# Mutations in a nanobody designed against a bacterial STAS domain protein

Target, a bacterial STAS domain-containing protein: MPEFSVTTEIRDQPRVVIVRTVGYIDDHAGEKIKKVVQALMEKGEKNFLFSFGGSPVINSTGIACLLEVCEEIGFSLQGKVAFCCLSKAIAEVFRMMGITSVYQIYDQEESALPGFSR

Starting binder, a 122-residue nanobody (VHH): QVQLVESGGGLVQAGASLRLSCAASGSSLSFDDAIMGWYRQAPGKQRELVAAILASAGFTNYADSVKGRFTISRDRAKNMVYLQMNSLKPEDTAVYYCNFLDFSRSGPERSWGQGTQVTVSS

Backbone model:
């Protein structure tokens, strides 16, 4: 049984953590993402790109966890959050809930990186 | 398949209040992974989102033009969503549509109601 997984890659110029997920984003997945992000924030990282190419589906509790993490990034450290590689389902959810009016959404990881230079 | 029936529209004076209701039903209805929303369409204009609520968690989103005046809510036990519209303006005149977005594992499915007319006279 494949479990949800999260991996990270730190890029420079601009400095950003790419958070890549594989699997269904529910509340357990959301807590794993939160722990990874919080550890990196404690080490000083401020900019996060969530790359959901391996995660085509999210549920309501996963959304709740993700929004809490994003708010923590923006509030606590004046960090930036963006998303990329969203499935149609996740993109529809984000649009209707107004997430796209707060955070930038990109098609691919490389197209998102310049957005963190500002 | 989700069926949506709106009610509560009408003709009112500027400054008045109205409460719209939307009853959801259907053989596959579930609020677990769903967003309920209200859209509106004025004559000659595109349909626009007014308010949305994540049905299971209660997170909300509002168009800037209605913030502070309109409140979306739901009753999960009764499969109802409501839009309380206060301090109505002539610019709020439109047909208001209830919308249900199911984003469960089977892929996103969107359902619309028939609409209810709201007319605000000056």
């Amino acid at each position: 049984m494949p479990e949800f997984s999260v991996t990270t890659e730190i890029r420079d110029q601009p400095r950003v953590v790419i958070v890549r997920t594989v699997g269904y984003i529910d509340d357990h997945a959301g807590e794993k993402i939160k722990k990874v992000v919080q550890a990196l924030m404690e080490k000083g990282e401020k900019n996060f790109l969530f790359s959901f190419g391996g995660s085509p589906v999210i549920n309501s509790t996963g959304i709740a966890c993700l929004l809490e993490v994003c708010e923590e990034i923006g509030f606590s450290l004046q960090g930036k959050v963006a998303f990329c590689c969203l499935s149609k389902a996740i993109a529809e959810v984000f649009r209707m809930m107004g997430i796209t009016s707060v955070y930038q959404i990109y098609d691919q990881e490389e197209s998102a990186l310049p957005g963190f230079s500002r | 398949q989700v069926q949506l029936v709106e009610s509560g529209g009408g003709l009112v004076q500027a400054g008045a209040s109205l409460r719209l209701s939307c009853a959801a039903s259907g053989s596959s209805l579930s609020f677990d992974d769903a967003i309920m929303g209200w859209y509106r369409q004025a004559p000659g204009k595109q349909r626009e989102l007014v308010a949305a609520i994540l049905a299971s968690a209660g997170f909300t989103n509002y168009a800037d033009s209605v913030k502070g005046r309109f409140t979306i809510s739901r009753d999960r036990a009764k499969n109802m969503v409501y839009l309380q519209m206060n301090s109505l303006k002539p610019e709020d005149t439109a047909v208001y549509y209830c919308n249900f977005l199911d984003f469960s594992r089977s892929g996103p499915e969107r359902s619309w109601g028939q609409g209810t007319q709201v007319t605000v006279s000056s």

The site was a largely helical surface where the target's hydrophobic Ile63, Val93, Met96 and Met97 lay alongside its polar Ser60 and Glu92. All three binder CDRs touched it, as did the framework. Residues are numbered sequentially along each chain, and all mutations were in the binder. Every structure and outcome here was predicted by a model, not measured in an experiment.

## 1. Ser56 to Gly and Phe59 to Arg

In CDR2, Ser56 hydrogen-bonded to target Ser60, and Phe59 rested on target Ala64. With both mutations, the nanobody was likely a better binder and became the running best. Gly56 only grazed Ser60, and binder Asp33 lost its hydrogen bonds there, but Arg59 lay against target Leu67 and Met97 and formed a salt bridge with Glu71. Arginine's long stem and charged tip plausibly suited this hydrophobic patch with an acidic edge, although neither mutation was tested alone.

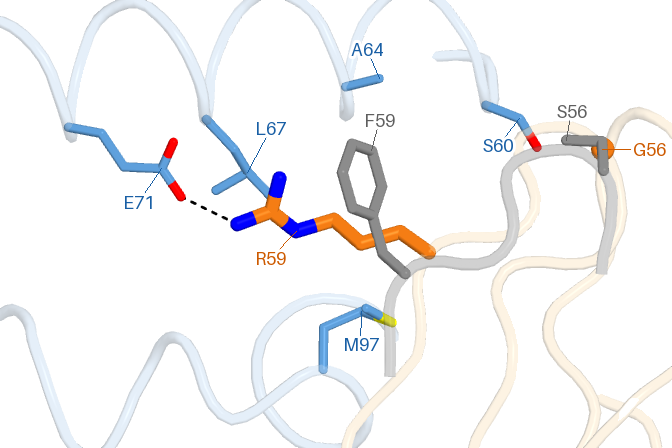
Ser56 to Gly and Phe59 to Arg near target Ser60, Leu67 and Glu71, with old side chains gray, new ones orange and target residues blue. Dashes in these pictures mark polar contacts in a single prediction; the discussion ignores those that don't recur across predictions.

## 2. Arg105 to Pro and Pro108 to Glu

In CDR3, Arg105 brushed target Val57 and Ala89, while Pro108 lay against Lys88 and Ala89. The pair was predicted to weaken affinity and was dropped. Pro105 settled on Val57, and Glu108 kept only Ala89. Binder Ser106 lost a backbone hydrogen bond to Ala89, and binder Leu101 left target Met96, suggesting that moving the proline had disturbed the loop's fit.

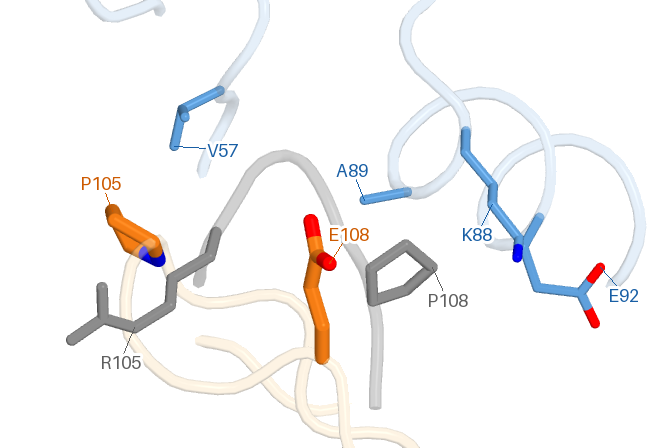
Arg105 to Pro and Pro108 to Glu beside target Val57, Lys88 and Ala89.

## 3. Asp102 to Leu

Asp102 in CDR3 had no lasting contact with the target. The variant's modelled interaction gained strength, making it the running best. Leu102 barely reached target Asn59, but CDR1 rearranged: the backbones of Asp33 and Ala34 replaced that of Asp32 in bonding to target Ser60. Binder Ile35 gained target Ile63 and lost Met97, and framework Tyr39 left Met96. The benefit was probably indirect, with removal of the charge letting the loops settle differently.

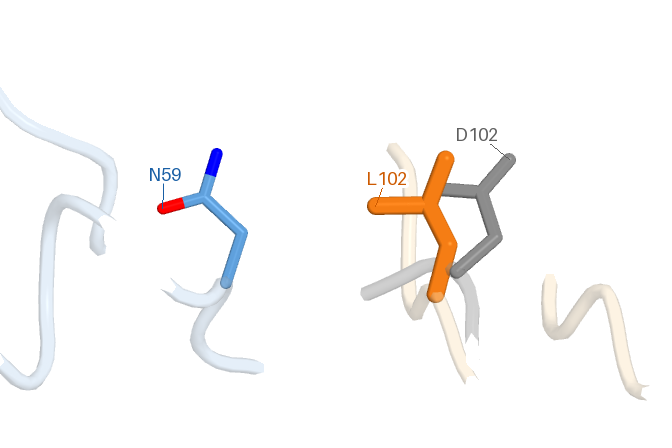
Asp102 to Leu near target Asn59, with the old binder laid onto the new pose.

## 4. Asn61 to Gly and Arg110 to Thr

Asn61 in CDR2 hydrogen-bonded to the backbone of target Met96 and touched Met97; Arg110 in CDR3 formed a salt bridge with target Glu92. The pair was predicted to be strongly affinity-reducing and was discarded. Gly61 scarcely met the methionines, Thr110 had no stable contact, and binder Ile35 left target Ile63. Losing either polar anchor could have contributed.

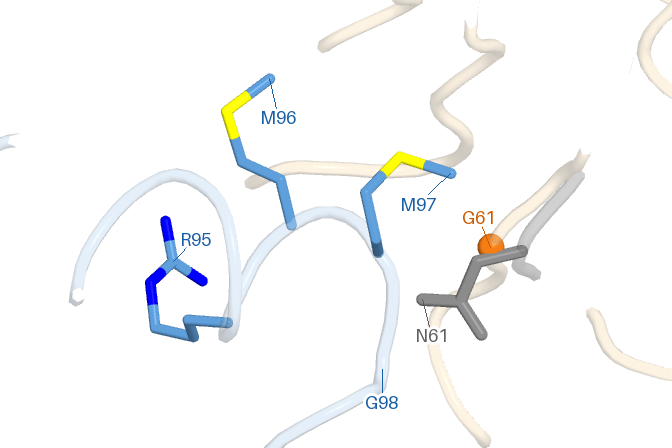
Asn61 to Gly beside target Met96 and Met97.

## 5. Arg59 to Phe and Arg105 to Glu

Arg59 contacted target Leu67 and Glu71, and Arg105 now rested on target Tyr24. These mutations likely made a far poorer binder and were not kept. Phe59 covered Ala64 and Leu67 without a salt bridge, Glu105 only skimmed Tyr24 and Val57, and binder Phe103 lost its backbone hydrogen bond to Tyr24. With both loops affected, the cost could not be assigned to either mutation.

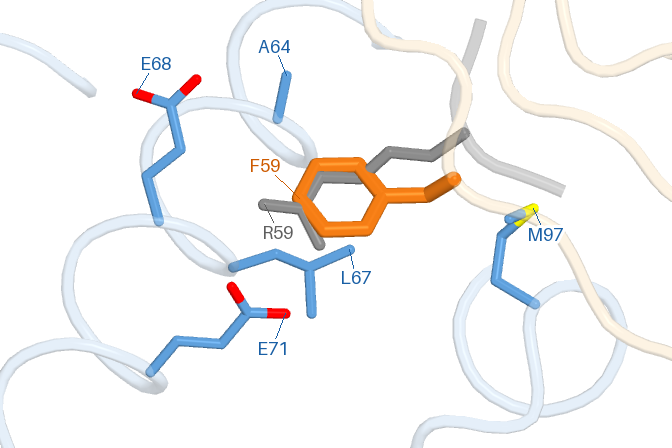
Arg59 to Phe near target Ala64, Leu67 and Glu71.

## 6. Ala52 to Phe and Phe103 to Trp

Ala52 in CDR2 touched target Met96. Phe103 in CDR3 lay against target Val57, Ala89 and Val93, with its backbone bonded to Tyr24. The mutations greatly weakened predicted affinity and were dropped. The variant could not be placed reliably on the target, so its contacts were unknown. Either larger side chain may have crowded an already filled space.

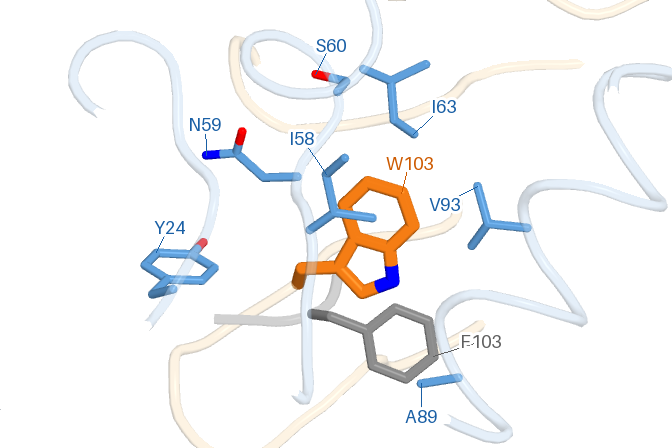
Phe103 to Trp near target Tyr24, Ala89 and Val93.

## 7. Arg105 to Pro and Pro108 to Glu

The mutations of variant 2 recurred, now with Leu102 present. Arg105 rested on target Tyr24, and Pro108 had no persistent contact. The computed interaction gained strength, and this variant became the running best. Pro105 lay against target Met1 and Tyr24, while Glu108 stayed clear of the target. The reversal probably reflected the altered loop position, in which Pro108 had no contact to lose and a proline ring at 105 could meet nonpolar surface.

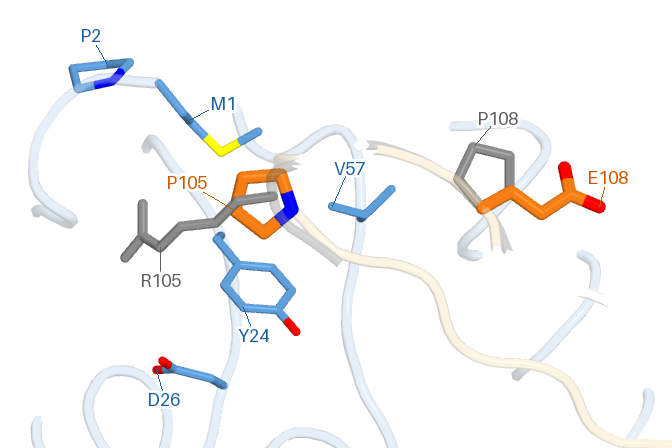
Arg105 to Pro and Pro108 to Glu, with target Met1, Tyr24 and Val57.

## 8. Leu54 to Met and Arg59 to Leu

In CDR2, Leu54 nestled against target Ser60, Ile63, Ala64 and Met97, and Arg59 reached Leu67 and Glu71. The pair was predicted to be affinity-reducing and was not retained. Met54 kept the same partners, but Leu59 hardly reached Leu67 or Met97 and could form no salt bridge. Binder Ile35 also lost Ser60 and Ile63. Looser packing may have outweighed new CDR1 hydrogen bonds to target Ser60 and Thr61.

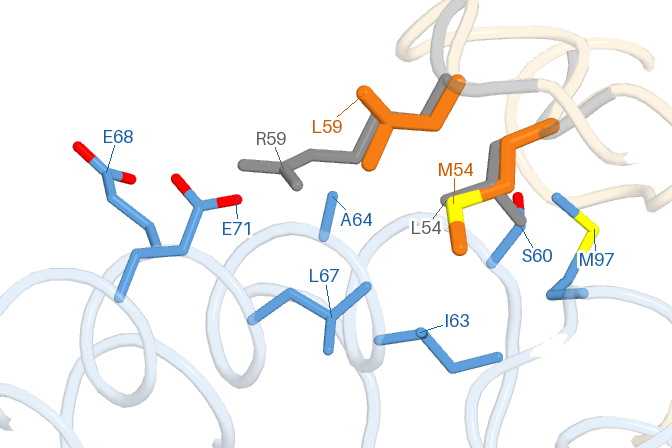
Leu54 to Met and Arg59 to Leu near target Ile63, Leu67, Glu71 and Met97.

## 9. Ala34 to His and Asn61 to Met

The backbone of Ala34 in CDR1 bonded to target Ser60, and the side chain of Asn61 to the backbone of target Met96. The double mutant was likely a much poorer binder and was set aside. His34 preserved its bond, whereas Met61 lay on Met97 and Gly98 without one. Binder Ile35 lost Ser60, Ile63 and Met96, so both the missing hydrogen bond and weaker central packing were plausible causes.

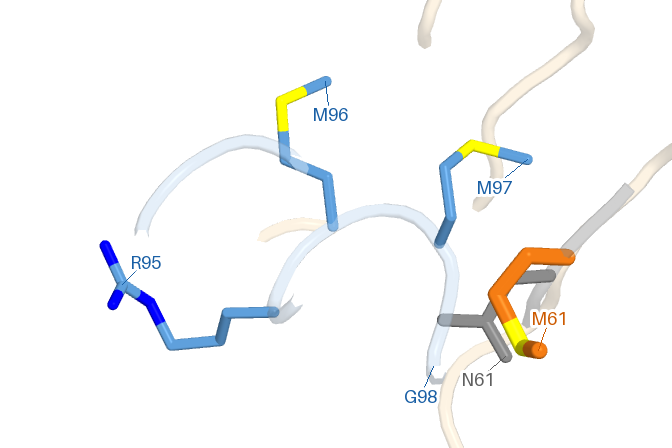
Asn61 to Met beside target Met96, Met97 and Gly98.

## 10. Asp33 to Tyr and Ile35 to Lys

In CDR1, Asp33 bonded backbone to backbone with target Ser60, and Ile35 sat against Ser60, Ile63, Val93 and Met96. The pair sharply weakened predicted affinity and was discarded. No dependable binding geometry emerged. Burying a charged lysine among hydrophobic residues was a plausible cause, though Tyr33 could not be excluded.

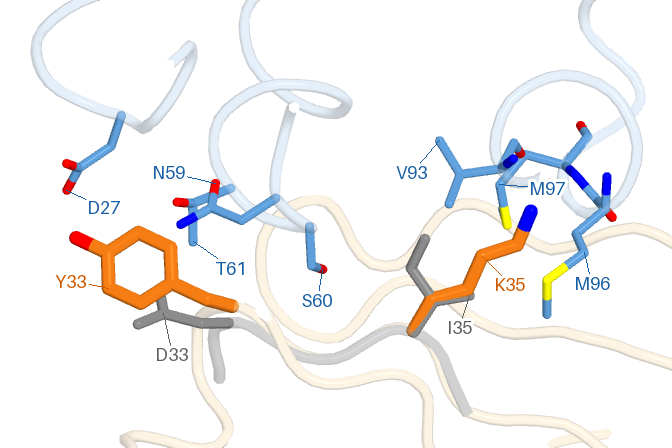
Asp33 to Tyr and Ile35 to Lys near target Ser60, Val93 and Met96, with the variant laid onto the earlier design's pose.

## 11. Arg59 to Asn and Thr60 to Val

Arg59 contacted target Leu67 and Glu71, while its CDR2 neighbour Thr60 grazed target Met97. The modelled interaction roughly kept the strength of the running best, which stayed in place. Asn59 only brushed the target's Ala64, Leu67 and Met97, and Val60 remained peripheral. The salt bridge thus appeared dispensable in this pairing; the contacts did not show what compensated.

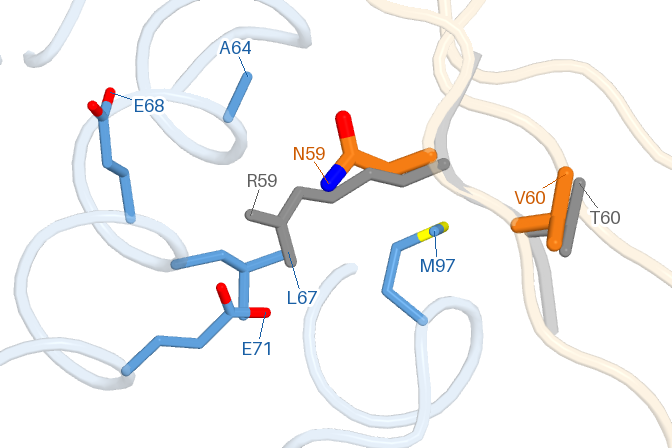
Arg59 to Asn and Thr60 to Val near target Leu67, Glu71 and Met97.

## 12. Ile35 to Phe and Gly56 to Thr

Ile35 lay against target Ser60, Ile63, Val93 and Met96, and Gly56 skimmed Ser60. The pair was computed to be affinity-reducing and was dropped. Phe35 kept those partners and added target Asn59 and Met97, while Thr56 grazed target Thr61. Wider contact did not help, perhaps because the ring fitted less well or threonine restricted the CDR2 backbone.

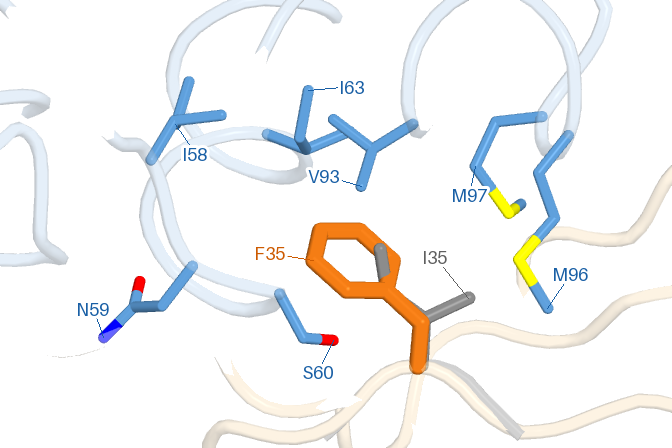
Ile35 to Phe among target Ser60, Ile63, Val93, Met96 and Met97.

## 13. Ala34 to Pro and Arg59 to Asp

Ala34 bonded through its backbone to target Ser60, and Arg59 paired with target Glu71. This variant was likely a far poorer binder and was not kept. Both interactions disappeared, leaving only glancing contacts. Proline has no backbone NH to donate, and aspartate may have been repelled by Glu71; either could have contributed.

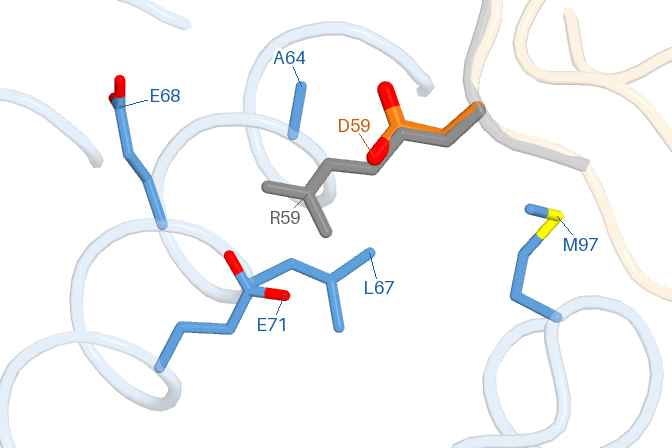
Arg59 to Asp near target Leu67 and Glu71.

## 14. Asn61 to Leu

Asn61 hydrogen-bonded to the backbone of target Met96 and touched Met97. This single mutation greatly weakened predicted affinity and was discarded. Leu61 lay on Met97 and Gly98 without the hydrogen bond, and binder Ala52 lost Met96. Because leucine is similar in size, the result pointed to the asparagine's amide, consistent with the glycine and methionine variants.

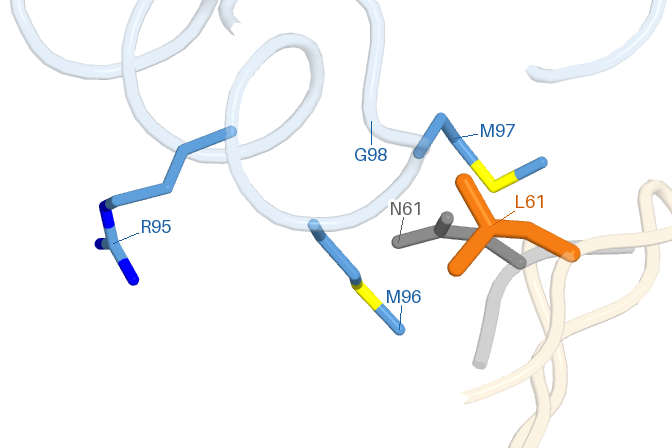
Asn61 to Leu beside target Met96, Met97 and Gly98.

## 15. Thr60 to Met

Binder Thr60 made only passing contact with target Met97. The variant's predicted interaction stayed about as strong, and the running best was unchanged. Met60 was just as marginal, suggesting that this side chain contributed little.

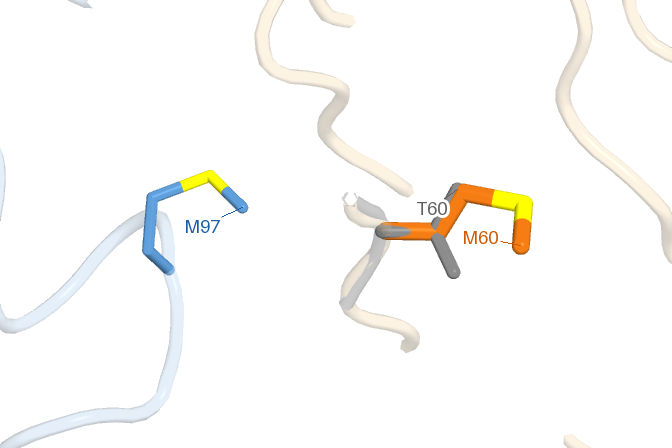
Thr60 to Met near target Met97.

## 16. Asp33 to Leu and Ser104 to Tyr

Asp33 held target Ser60 through its backbone, and Ser104 in CDR3 brushed target Tyr24 and Val57. The pair was predicted to be about affinity-neutral and was not carried forward. Leu33 retained the backbone bond, Tyr104 remained peripheral, and binder Leu101 gained target Glu92. The side chains at 33 and 104 probably mattered little.

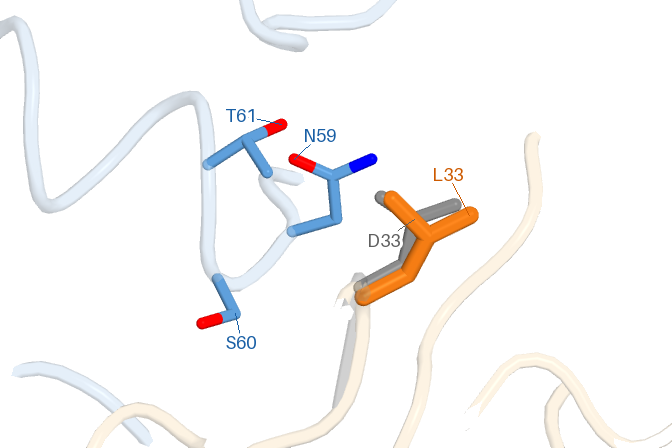
Asp33 to Leu near target Asn59, Ser60 and Thr61.

## 17. Ala55 to Val and Phe103 to Tyr

Ala55 in CDR2 grazed target Ser60, while Phe103 contacted target Tyr24, Val57, Ala89 and Val93. The variant was likely on par with the running best and did not replace it. Val55 stayed marginal; Tyr103 kept the earlier contacts and added a hydrogen bond to target Glu92. That bond may only have repaid the cost of taking the hydroxyl out of water.

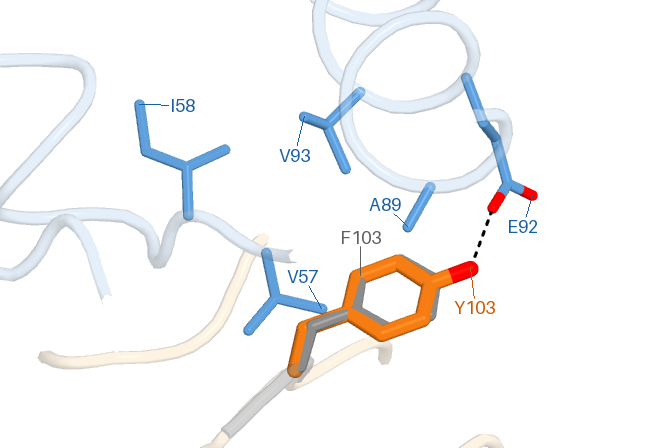
Phe103 to Tyr among target Val57, Ala89, Glu92 and Val93.

## The resulting design

Variant 7 was the best overall, carrying Ser56 to Gly, Phe59 to Arg, Asp102 to Leu, Arg105 to Pro and Pro108 to Glu. Its interface was modelled with confidence, and it was predicted to bind far better than the starting nanobody.

Final binder: QVQLVESGGGLVQAGASLRLSCAASGSSLSFDDAIMGWYRQAPGKQRELVAAILAGAGRTNYADSVKGRFTISRDRAKNMVYLQMNSLKPEDTAVYYCNFLLFSPSGEERSWGQGTQVTVSS

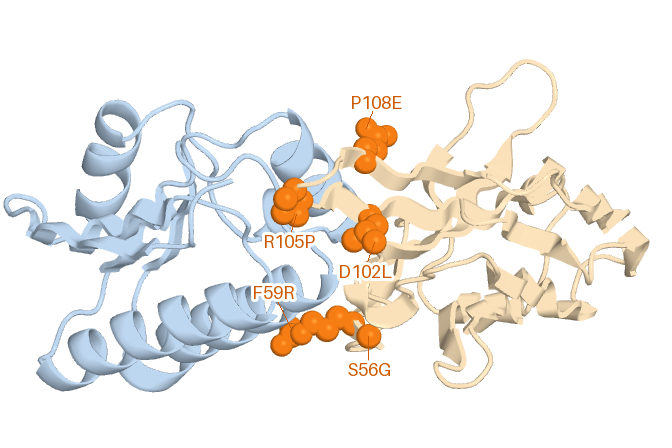
The whole final complex, with the target pale blue, the binder pale orange and side chains that differ from the start as orange spheres.

## What the target wants from a binder

The predictions favored compact nonpolar side chains over the target's Ile63, Val93, Met96 and Met97, supplied by binder Ile35, Leu49, Ala52 and Leu54. They also favored Phe or Tyr at binder position 103, against target Val57, Ala89 and Val93. The clearest polar requirement was binder Asn61, bonded to the backbone of target Met96. The best design also held target Ser60 through the CDR1 backbone and paired binder Arg59 and Arg110 with target Glu71 and Glu92, although Asn at 59 was tolerated alongside Val60.

In CDR3, Leu was preferred to Asp at 102, and Pro105 with Glu108 helped only once Leu102 was present. Binder positions 33, 55, 60 and 104 accepted some substitutions without gain. The predictions argued most directly against replacing Asn61 with a nonpolar residue. On the weaker evidence of paired mutations, they also disfavored charge at 35, extra bulk at 35 or 52, Trp at 103, Pro at 34, and acidic residues at 59 or 105.